Designing a minibinder against a uracil-DNA glycosylase-like protein

The target is a uracil-DNA glycosylase-like protein from Radiomyces spectabilis.

Target sequence: MSNYFIPDLVRYDCPVLFVGINPSDKAPFRTKNHFFGGRGNCFWTCFSNSDRYLNRQKGLLREQYDATADKTVFDRYNVGFVNLVPRPTTTSKQLEADEIAEGVRHTTNKIKRFRPKVVCCVGKIVFQHLFNQNPAIGPQDVVLPWDNGAGASKVFVMPSTSKLGATYSLEFKQQ

Starting binder: MSDELLEAIWEVLDSVDWSKYDDDDPTEEEASAIFVAPLMVLILAARSDDDDDDDEYYEDLRRLRRLFQR

Predicted structure:
């Protein structure tokens, strides 16, 4: 059981902050220290392929990224990345209530401090922990007001991108 | 990125019927389509720093609407 740590990629006023649930302890060695680097995670494939839906002639993001590009994408496009809980596990079911509660507190405080315009929860389970509600996919009515009083983050919910997220969906359905 | 641009994006997103994407097992294609929403925010934020691109985002908003509607 390796216990490794993926440092946050955050800065003030990012247009988008992606929030994952936690790192995978099944990530290949090359991607294990990178966001959404777990085996079978389709985040970067989906991120890279989104331009085809914008009539490919318009995309500033016409490159094929994998998880090793998380810092480059952060630097180039000012997109933030955090995990709700920093501890790697095989499934999110292995996360304990205390570490989830601590992760919610820390993540909420980061959002309020760093003021992302949009918080994008990668997986309904991230939103469920942050807001104690079951969301639909898409834009949400709730917002996260910032510490400075100048506004609030919009919230968007995406499906899980883990291919062990077939594991997430299966576990969610069976529970 | 201006609050006006973000609100314009959000108005488009709010107009979308997201229920077809609320399956427990989305395909990679469905997930990639949903990714267009945060990607649009990133693209338009990057373009708003460049005065030459200000006029083009209205077309991108129209495309965002069409992607998720008929």
């Amino acid at each position: 059981m390796s216990n490794y740590f993926i440092p946050d990629l955050v800065r003030y006023d990012c247009p988008v902050l992606f929030v994952g649930i936690n790192p995978s302890d099944k990530a290949p060695f090359r991607t294990k220290n990178h966001f959404f680097g777990g085996r079978g995670n389709c985040f970067w494939t989906c991120f890279s392929n989104s331009d085809r839906y914008l009539n490919r002639q318009k995309g500033l993001l016409r490159e094929q990224y994998d998880a090793t590009a998380d810092k480059t994408v952060f630097d180039r496009y000012n997109v933030g990345f955090v995990n709700l809980v920093p501890r790697p596990t095989t499934t999110s079911k292995q996360l304990e209530a205390d570490e989830i509660a601590e992760g919610v507190r820390h993540t909420t405080n980061k959002i309020k401090r760093f003021r992302p315009k949009v918080v994008c929860c990668v997986g309904k389970i991230v939103f469920q922990h942050l807001f104690n509600q079951n969301p639909a996919i898409g834009p949400q009515d709730v917002v996260l007001p910032w510490d400075n009083g100048a506004g609030a983050s919009k919230v968007f919910v995406m499906p899980s991108t883990s291919k062990l997220g077939a594991t997430y969906s299966l576990e969610f359905k069976q529970q | 990125m201006s609050d006006e641009l973000l609100e314009a994006i959000w108005e488009v997103l709010d107009s979308v019927d997201w229920s077809k994407y609320d399956d427990d097992d989305p395909t990679e294609e469905e997930a990639s389509a949903i990714f267009v929403a945060p990607l649009m925010v990133l693209i338009l934020a990057a373009r708003s720093d460049d005065d030459d691109d200000d006029d083009e985002y209205y077309e991108d908003l129209r495309r965002l609407r069409r992607l998720f509607q008929r």

All structures and binding outcomes here are computed predictions, not experimental measurements.

The first round gives the binder tryptophan in place of Glu7 and aspartate in place of Arg63. Predicted binding is improved. In helix 1, position 7 gives up a salt bridge to target Lys154, and the tryptophan finds no lasting partner. In helix 3, Arg63 only grazed target Leu54 and Asn55, whereas aspartate pairs with target Lys58. That charge pairing may explain the gain, though the replacements are not tested separately. Both enter the baseline, the best design so far.

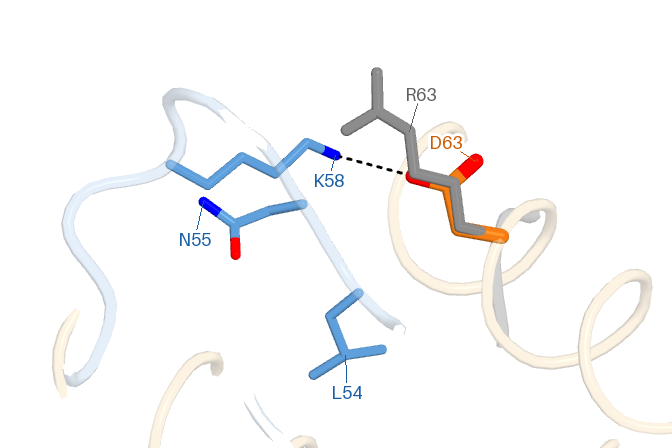
Aspartate in place of binder Arg63 near target Leu54, Asn55 and Lys58, with the old side chain gray, the new one orange and target residues blue. Throughout, dashed lines are the polar contacts of just the one model drawn; the text follows the consensus of the predictions, so the two can differ.

The second round puts leucine in place of Ala31, in the binder's helix 2, and predicted affinity increases. Alanine scarcely reached target Cys46, Pro159 and Leu164, while leucine rests against Cys46 and Pro159. The longer nonpolar side chain probably fills space that a methyl group left open. Leu31 is carried forward.

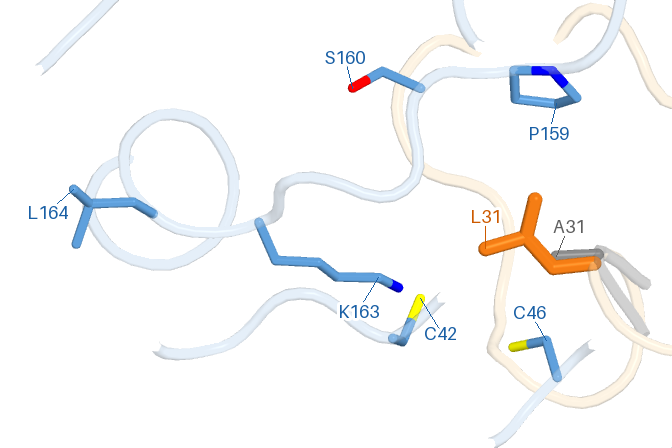
Leucine in place of binder Ala31, with target Cys46, Pro159 and Leu164.

Round three tries threonine in place of Glu30 and isoleucine in place of Leu42, both in helix 2. Predicted binding is essentially unchanged. Neither side chain at position 30 engages the target. Isoleucine keeps the leucine's contacts with target Val16, Phe47 and Val79 but loses Pro15 and Leu60, so this hydrophobic patch seems to tolerate either shape. The baseline stays.

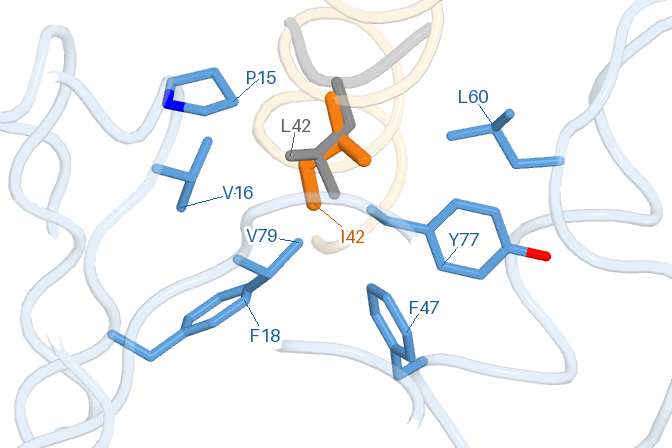
Isoleucine in place of binder Leu42, with target Pro15, Val16, Phe47, Leu60 and Val79.

With alanine in place of Val36 and glutamate in place of Asp52, the binder in round four is about as likely to bind, by the model. Helix 2 trades the valine's contacts with target Ser50 and Tyr53 for an alanine contact with target Leu54, while loop position 52 stays clear of the target. Neither replacement is adopted here.

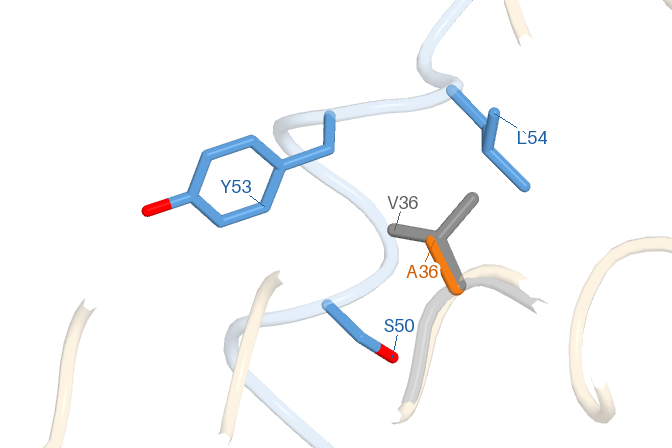
Alanine in place of binder Val36, with target Ser50, Tyr53 and Leu54.

Round five repeats those two replacements and adds glutamate in place of Asp22 and isoleucine in place of Ala33. This design is predicted to bind better. Loop residue Glu22 preserves the salt bridge to target Lys124 and the hydrogen bond to the backbone of target Ile137, and also leans on Ile137. In helix 2, Ile33 lies against target Tyr53, which alanine only brushed, and binder Ser32 gains contact with that tyrosine too. Positions 36 and 52 behave as before, so the gain plausibly comes from the added pair. All four join the baseline.

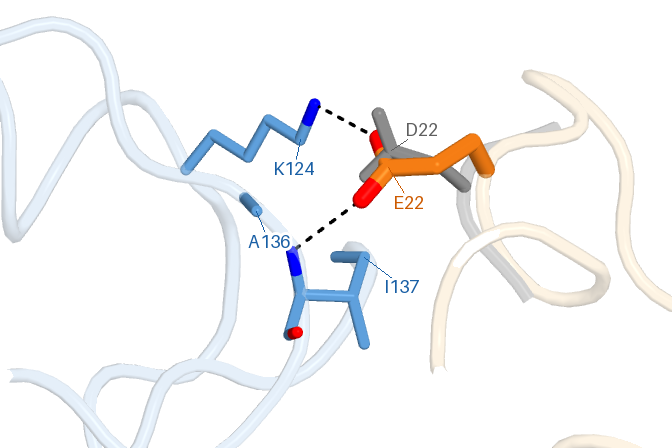
Glutamate in place of binder Asp22, with target Lys124, Ala136 and Ile137.

Round six tests arginine in place of Phe35, and predicted affinity decreases sharply. The phenylalanine reaches from helix 2 into a pocket formed by target Phe18, Phe43, Cys46, Phe47, Met158 and Thr161. Arginine hydrogen-bonds to the backbone of target Ser160 but loses all three aromatic partners, and the binder shifts on the target. A charged group appears to be a poor substitute for a ring in such oily surroundings. Phe35 stays.

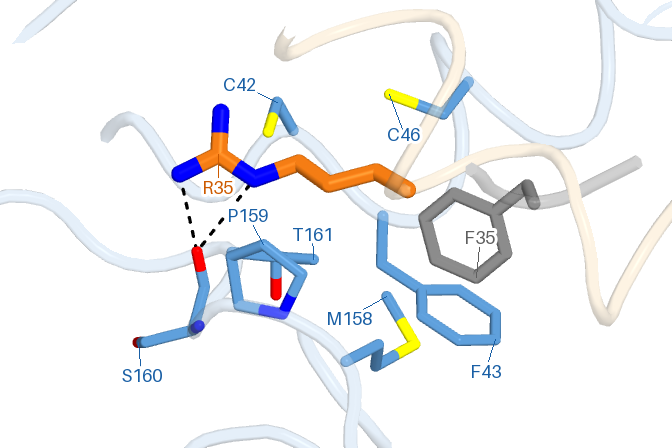
Arginine in place of binder Phe35, with target Phe43, Cys46, Met158, Ser160 and Thr161.

Asparagine in place of Asp14, in round seven, leaves predicted binding about where it was. This helix 1 position goes from skimming target Pro139 to resting on it, apparently to little effect, and the baseline holds.

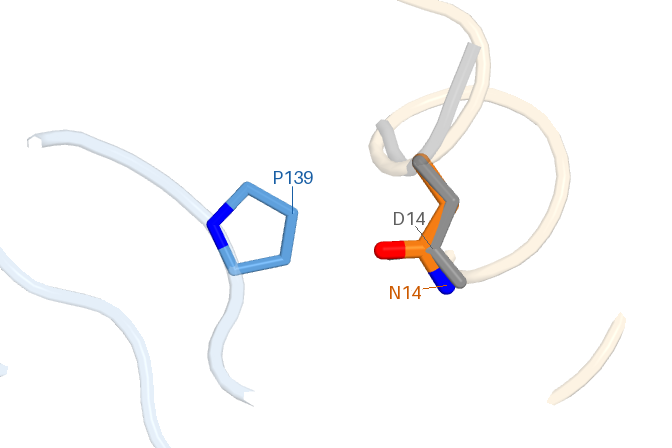
Asparagine in place of binder Asp14, beside target Pro139.

Round eight combines aspartate in place of Glu22 with isoleucine in place of Leu42. The calculation has no real preference, so neither is kept. Aspartate makes the same interactions with target Lys124 and Ile137, and isoleucine exchanges target Pro15 for Phe18. Since either acid seems to serve at position 22, Ile33 becomes the likelier source of the gain in round five, although it is never tested alone.

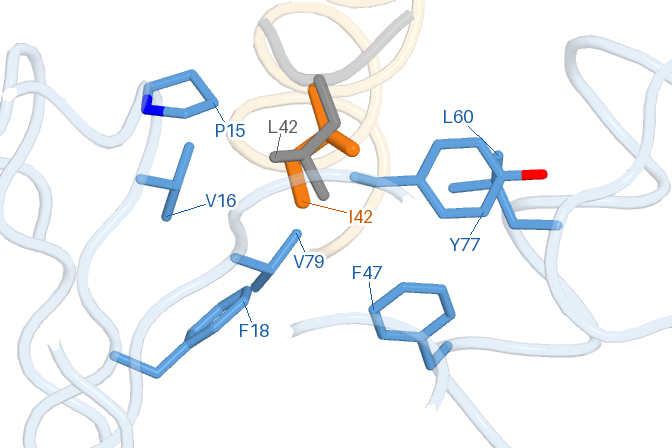
Isoleucine in place of binder Leu42, with target Pro15, Val16, Phe18, Phe47 and Val79.

In round nine the binder carries isoleucine in place of Ala46, and predicted affinity hardly moves. The larger residue, at the end of helix 2, settles against target Leu60, but binder Arg47 comes near the similarly charged target Lys58. The effects may cancel, or both may be minor. Ala46 remains.

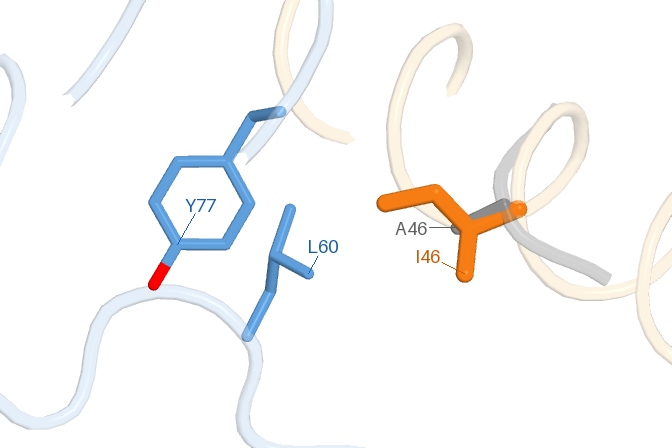
Isoleucine in place of binder Ala46, with target Leu60 and Tyr77.

Round ten introduces glutamine in place of Asp50. Predicted binding is effectively unchanged, as fits a binder loop position where neither residue holds on to the target. The baseline stands.

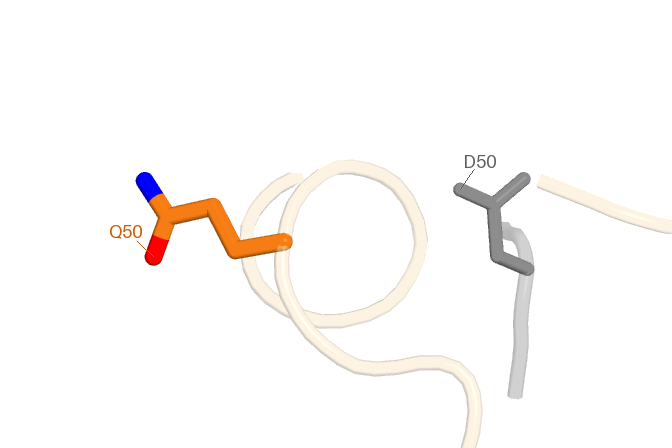
Glutamine in place of binder Asp50, with the old binder laid onto the new pose and no target residue near enough to draw.

With phenylalanine in place of Trp10, the round eleven design is predicted to bind about equally well. The smaller ring on helix 1 still covers target Val118, Pro139 and Lys154, losing only Phe156, which suggests that either aromatic is adequate. Trp10 is retained.

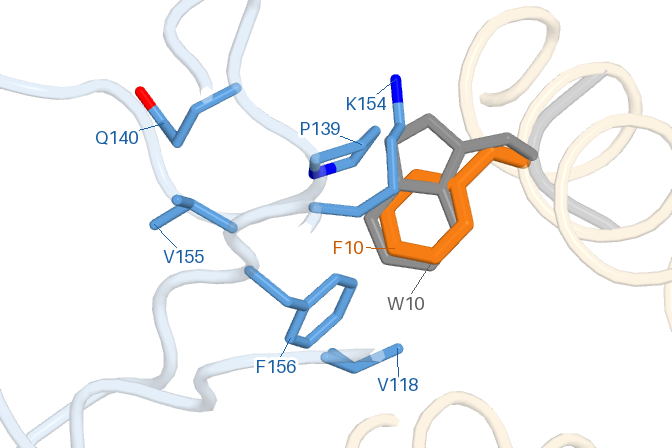
Phenylalanine in place of binder Trp10, with target Val118, Pro139, Lys154 and Phe156.

Round twelve brings histidine in place of both Glu22 and Glu28, leucine in place of Ser32 and glutamine in place of Asp63. The set is disfavored by the calculation and dropped. His22 forfeits the links to target Lys124 and Ile137. In helix 2, His28 leaves target Cys42 and Cys46 for Tyr168, while Leu32 adds contact with target Ser50 but cannot make the serine's hydrogen bond to the Cys46 backbone. Binder Phe35 also loses touch with target Phe18. Position 63 probably matters less, since Asp63 no longer holds its salt bridge in the baseline. The lost polar interactions are plausible causes, but none is isolated.

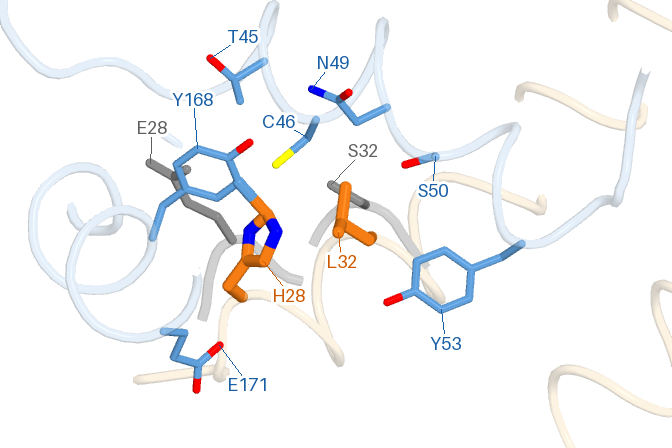
Leucine in place of binder Ser32 and histidine in place of Glu28, with target Cys46, Asn49, Ser50, Tyr53 and Tyr168.

Round thirteen has threonine in place of Ala37, alanine in place of Leu42, leucine in place of Arg62 and tyrosine in place of Asp63. Predicted binding is reduced. Thr37 still meets target Phe156, position 62 remains out of contact, and Tyr63 gains packing on target Tyr53 and Leu54 plus a hydrogen bond to the Tyr53 backbone. Ala42, however, is too short to sit firmly in the patch around target Val16, Phe47 and Val79. As isoleucine was tolerated there, lost bulk is the likeliest explanation. The baseline is kept.

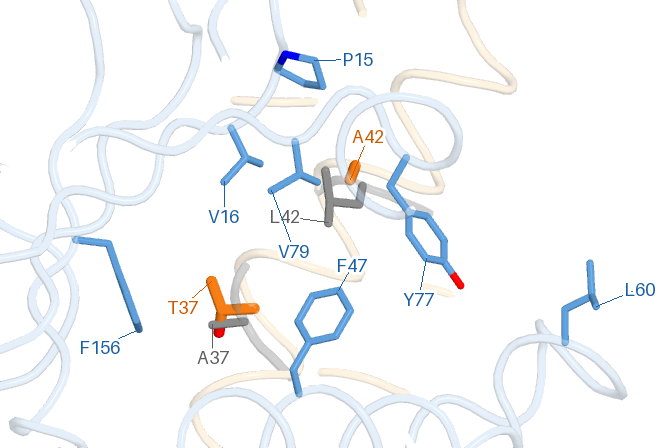
Alanine in place of binder Leu42 and threonine in place of Ala37, with target Val16, Phe47, Val79 and Phe156.

Round fourteen puts proline in place of Ala45, and the design is far less likely to bind, by the model. The contact with target Pro15 disappears, and binder Pro38 comes away from target Val16 and Phe18. Proline lacks the backbone hydrogen needed for helical hydrogen bonding, so it may distort the end of helix 2 and unsettle packing further along. Ala45 stays.

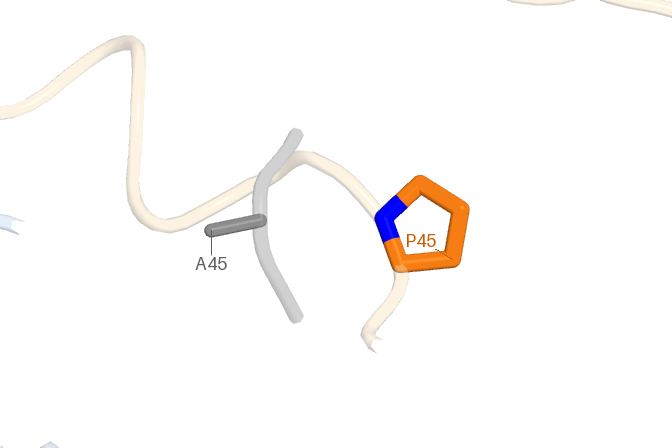
Proline in place of binder Ala45, with the old binder laid onto the new pose and no target residue near enough to draw.

Round fifteen uses serine in place of Glu22, arginine in place of both Leu39 and Ala45, and phenylalanine in place of Leu64. The design is predicted to bind worse and is set aside. Ser22 lets go of target Lys124 and Ile137. In helix 2, Arg39 keeps the leucine's packing, adding a salt bridge to target Asp51 and hydrogen bonds to target Ser50 and the backbones of Phe47 and Leu61. Arg45 still touches target Pro15, and position 64 still only grazes target Leu54. The missing acid at position 22, or the cost of burying arginine at 39, could outweigh the new bonds.

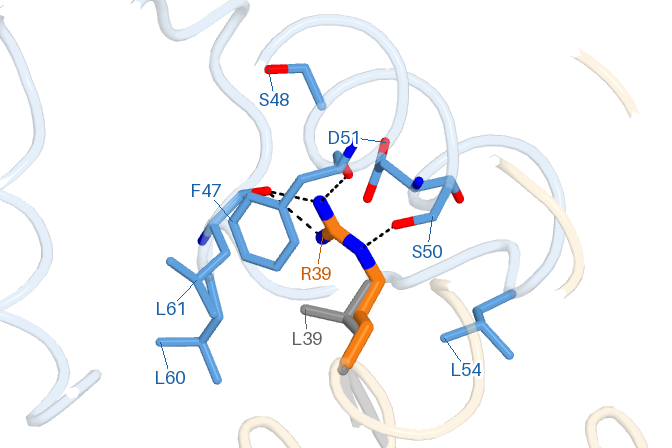
Arginine in place of binder Leu39, with target Phe47, Ser50, Asp51, Leu54 and Leu61.

In round sixteen come aspartate in place of Glu22, leucine in place of Ile34, alanine in place of Arg47 and valine in place of Leu67. Predicted affinity is much the same. Asp22 keeps the salt bridge to target Lys124, though not the backbone hydrogen bond. Leu34 stays on target Met158 and Pro159 while trading Phe156 for Ile137, Val67 still meets target Tyr53, and position 47 has no stable partner either way. Each contacting residue keeps its chemical character, which probably explains the tolerance. None is carried forward.

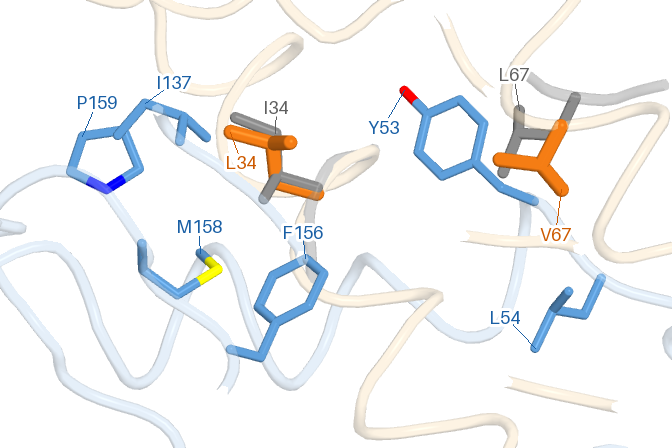
Leucine in place of binder Ile34 and valine in place of Leu67, with target Tyr53, Ile137, Phe156, Met158 and Pro159.

Round seventeen tries glutamine in place of Trp10, phenylalanine in place of both Ile33 and Glu59, and valine in place of Pro38. Predicted binding is greatly reduced. Phe33 remains on target Tyr53, Val38 keeps the proline's partners and adds target Phe156, and position 59 stays off the interface. Gln10, though, retains only a faint contact with target Lys154, and helix 1 loosens, with binder Asp3, Leu6 and Leu13 each losing a partner. Removing the ring at position 10 is the leading suspect, although replacing Pro38 could also alter the shape of helix 2. The baseline stands.

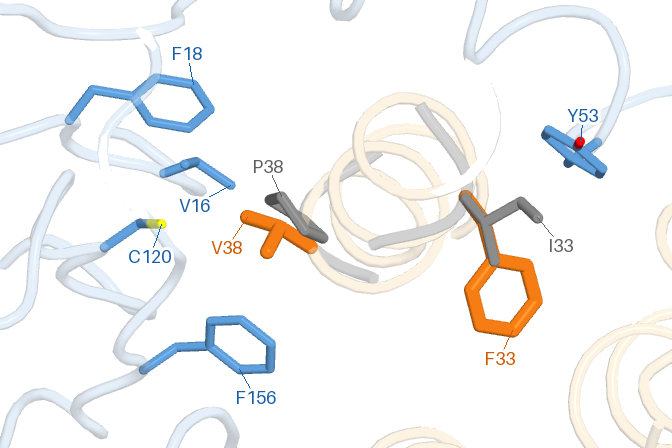
Valine in place of binder Pro38 and phenylalanine in place of Ile33, with target Val16, Phe18, Tyr53, Cys120 and Phe156.

Round eighteen combines asparagine in place of Leu6, glutamate in place of Asp24, lysine in place of Glu28 and tyrosine in place of Asp63. The calculation strongly disfavors it. Asn6 loses the leucine's packing on target Lys117 and Lys154, and the salt bridge from binder Asp3 to Lys117 goes too. Loop residue Glu24 fails to keep the aspartate's salt bridge to target Lys173. Lys28 still lies on target Cys42 and Cys46, and Tyr63 again hydrogen-bonds to the target Tyr53 backbone. A loosened helix 1 and a lost loop contact may both contribute. None of the four is kept.

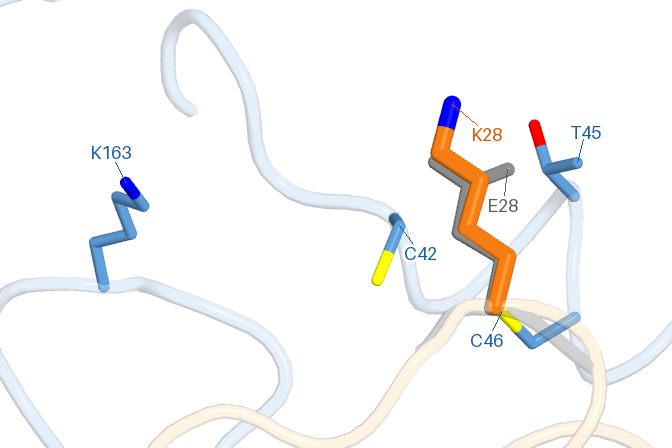
Lysine in place of binder Glu28, with target Cys42, Thr45, Cys46 and Lys163.

The best design overall is the baseline from round five, carrying Trp7, Glu22, Leu31, Ile33, Ala36, Glu52 and Asp63. It is predicted to bind far better than the starting binder, and its modelled interface is confident.

Final binder: MSDELLWAIWEVLDSVDWSKYEDDDPTEEELSIIFAAPLMVLILAARSDDDEDDDEYYEDLRDLRRLFQR

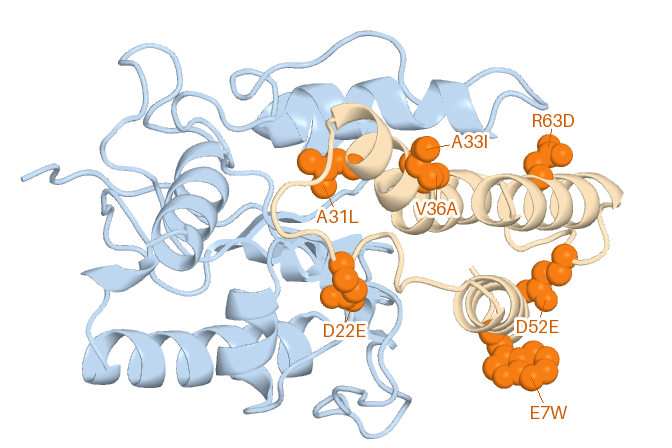
The final complex, with the target pale blue, the binder pale orange and side chains that differ from the start as orange spheres.

For this target, the predictions favor a largely hydrophobic helix 2 on the binder, with Phe35 in the aromatic pocket, leucine or isoleucine at 42 against target Val16, Phe47 and Val79, and leucine at 31 against target Cys46 and Pro159. Isoleucine at 33 probably helps by covering target Tyr53. On helix 1 they favor an aromatic ring at 10 and, less certainly, leucine at 6. They also favor an acid at 22 facing target Lys124, and perhaps keeping binder Asp24 and Ser32 for their polar contacts. The clearest things to avoid are arginine at 35 and proline at 45. Combined replacements also caution against shrinking Leu42, removing the acid at 22 or making the contact face of helix 1 polar, while the changes tried at binder positions 14, 46 and 50 bring no predicted benefit.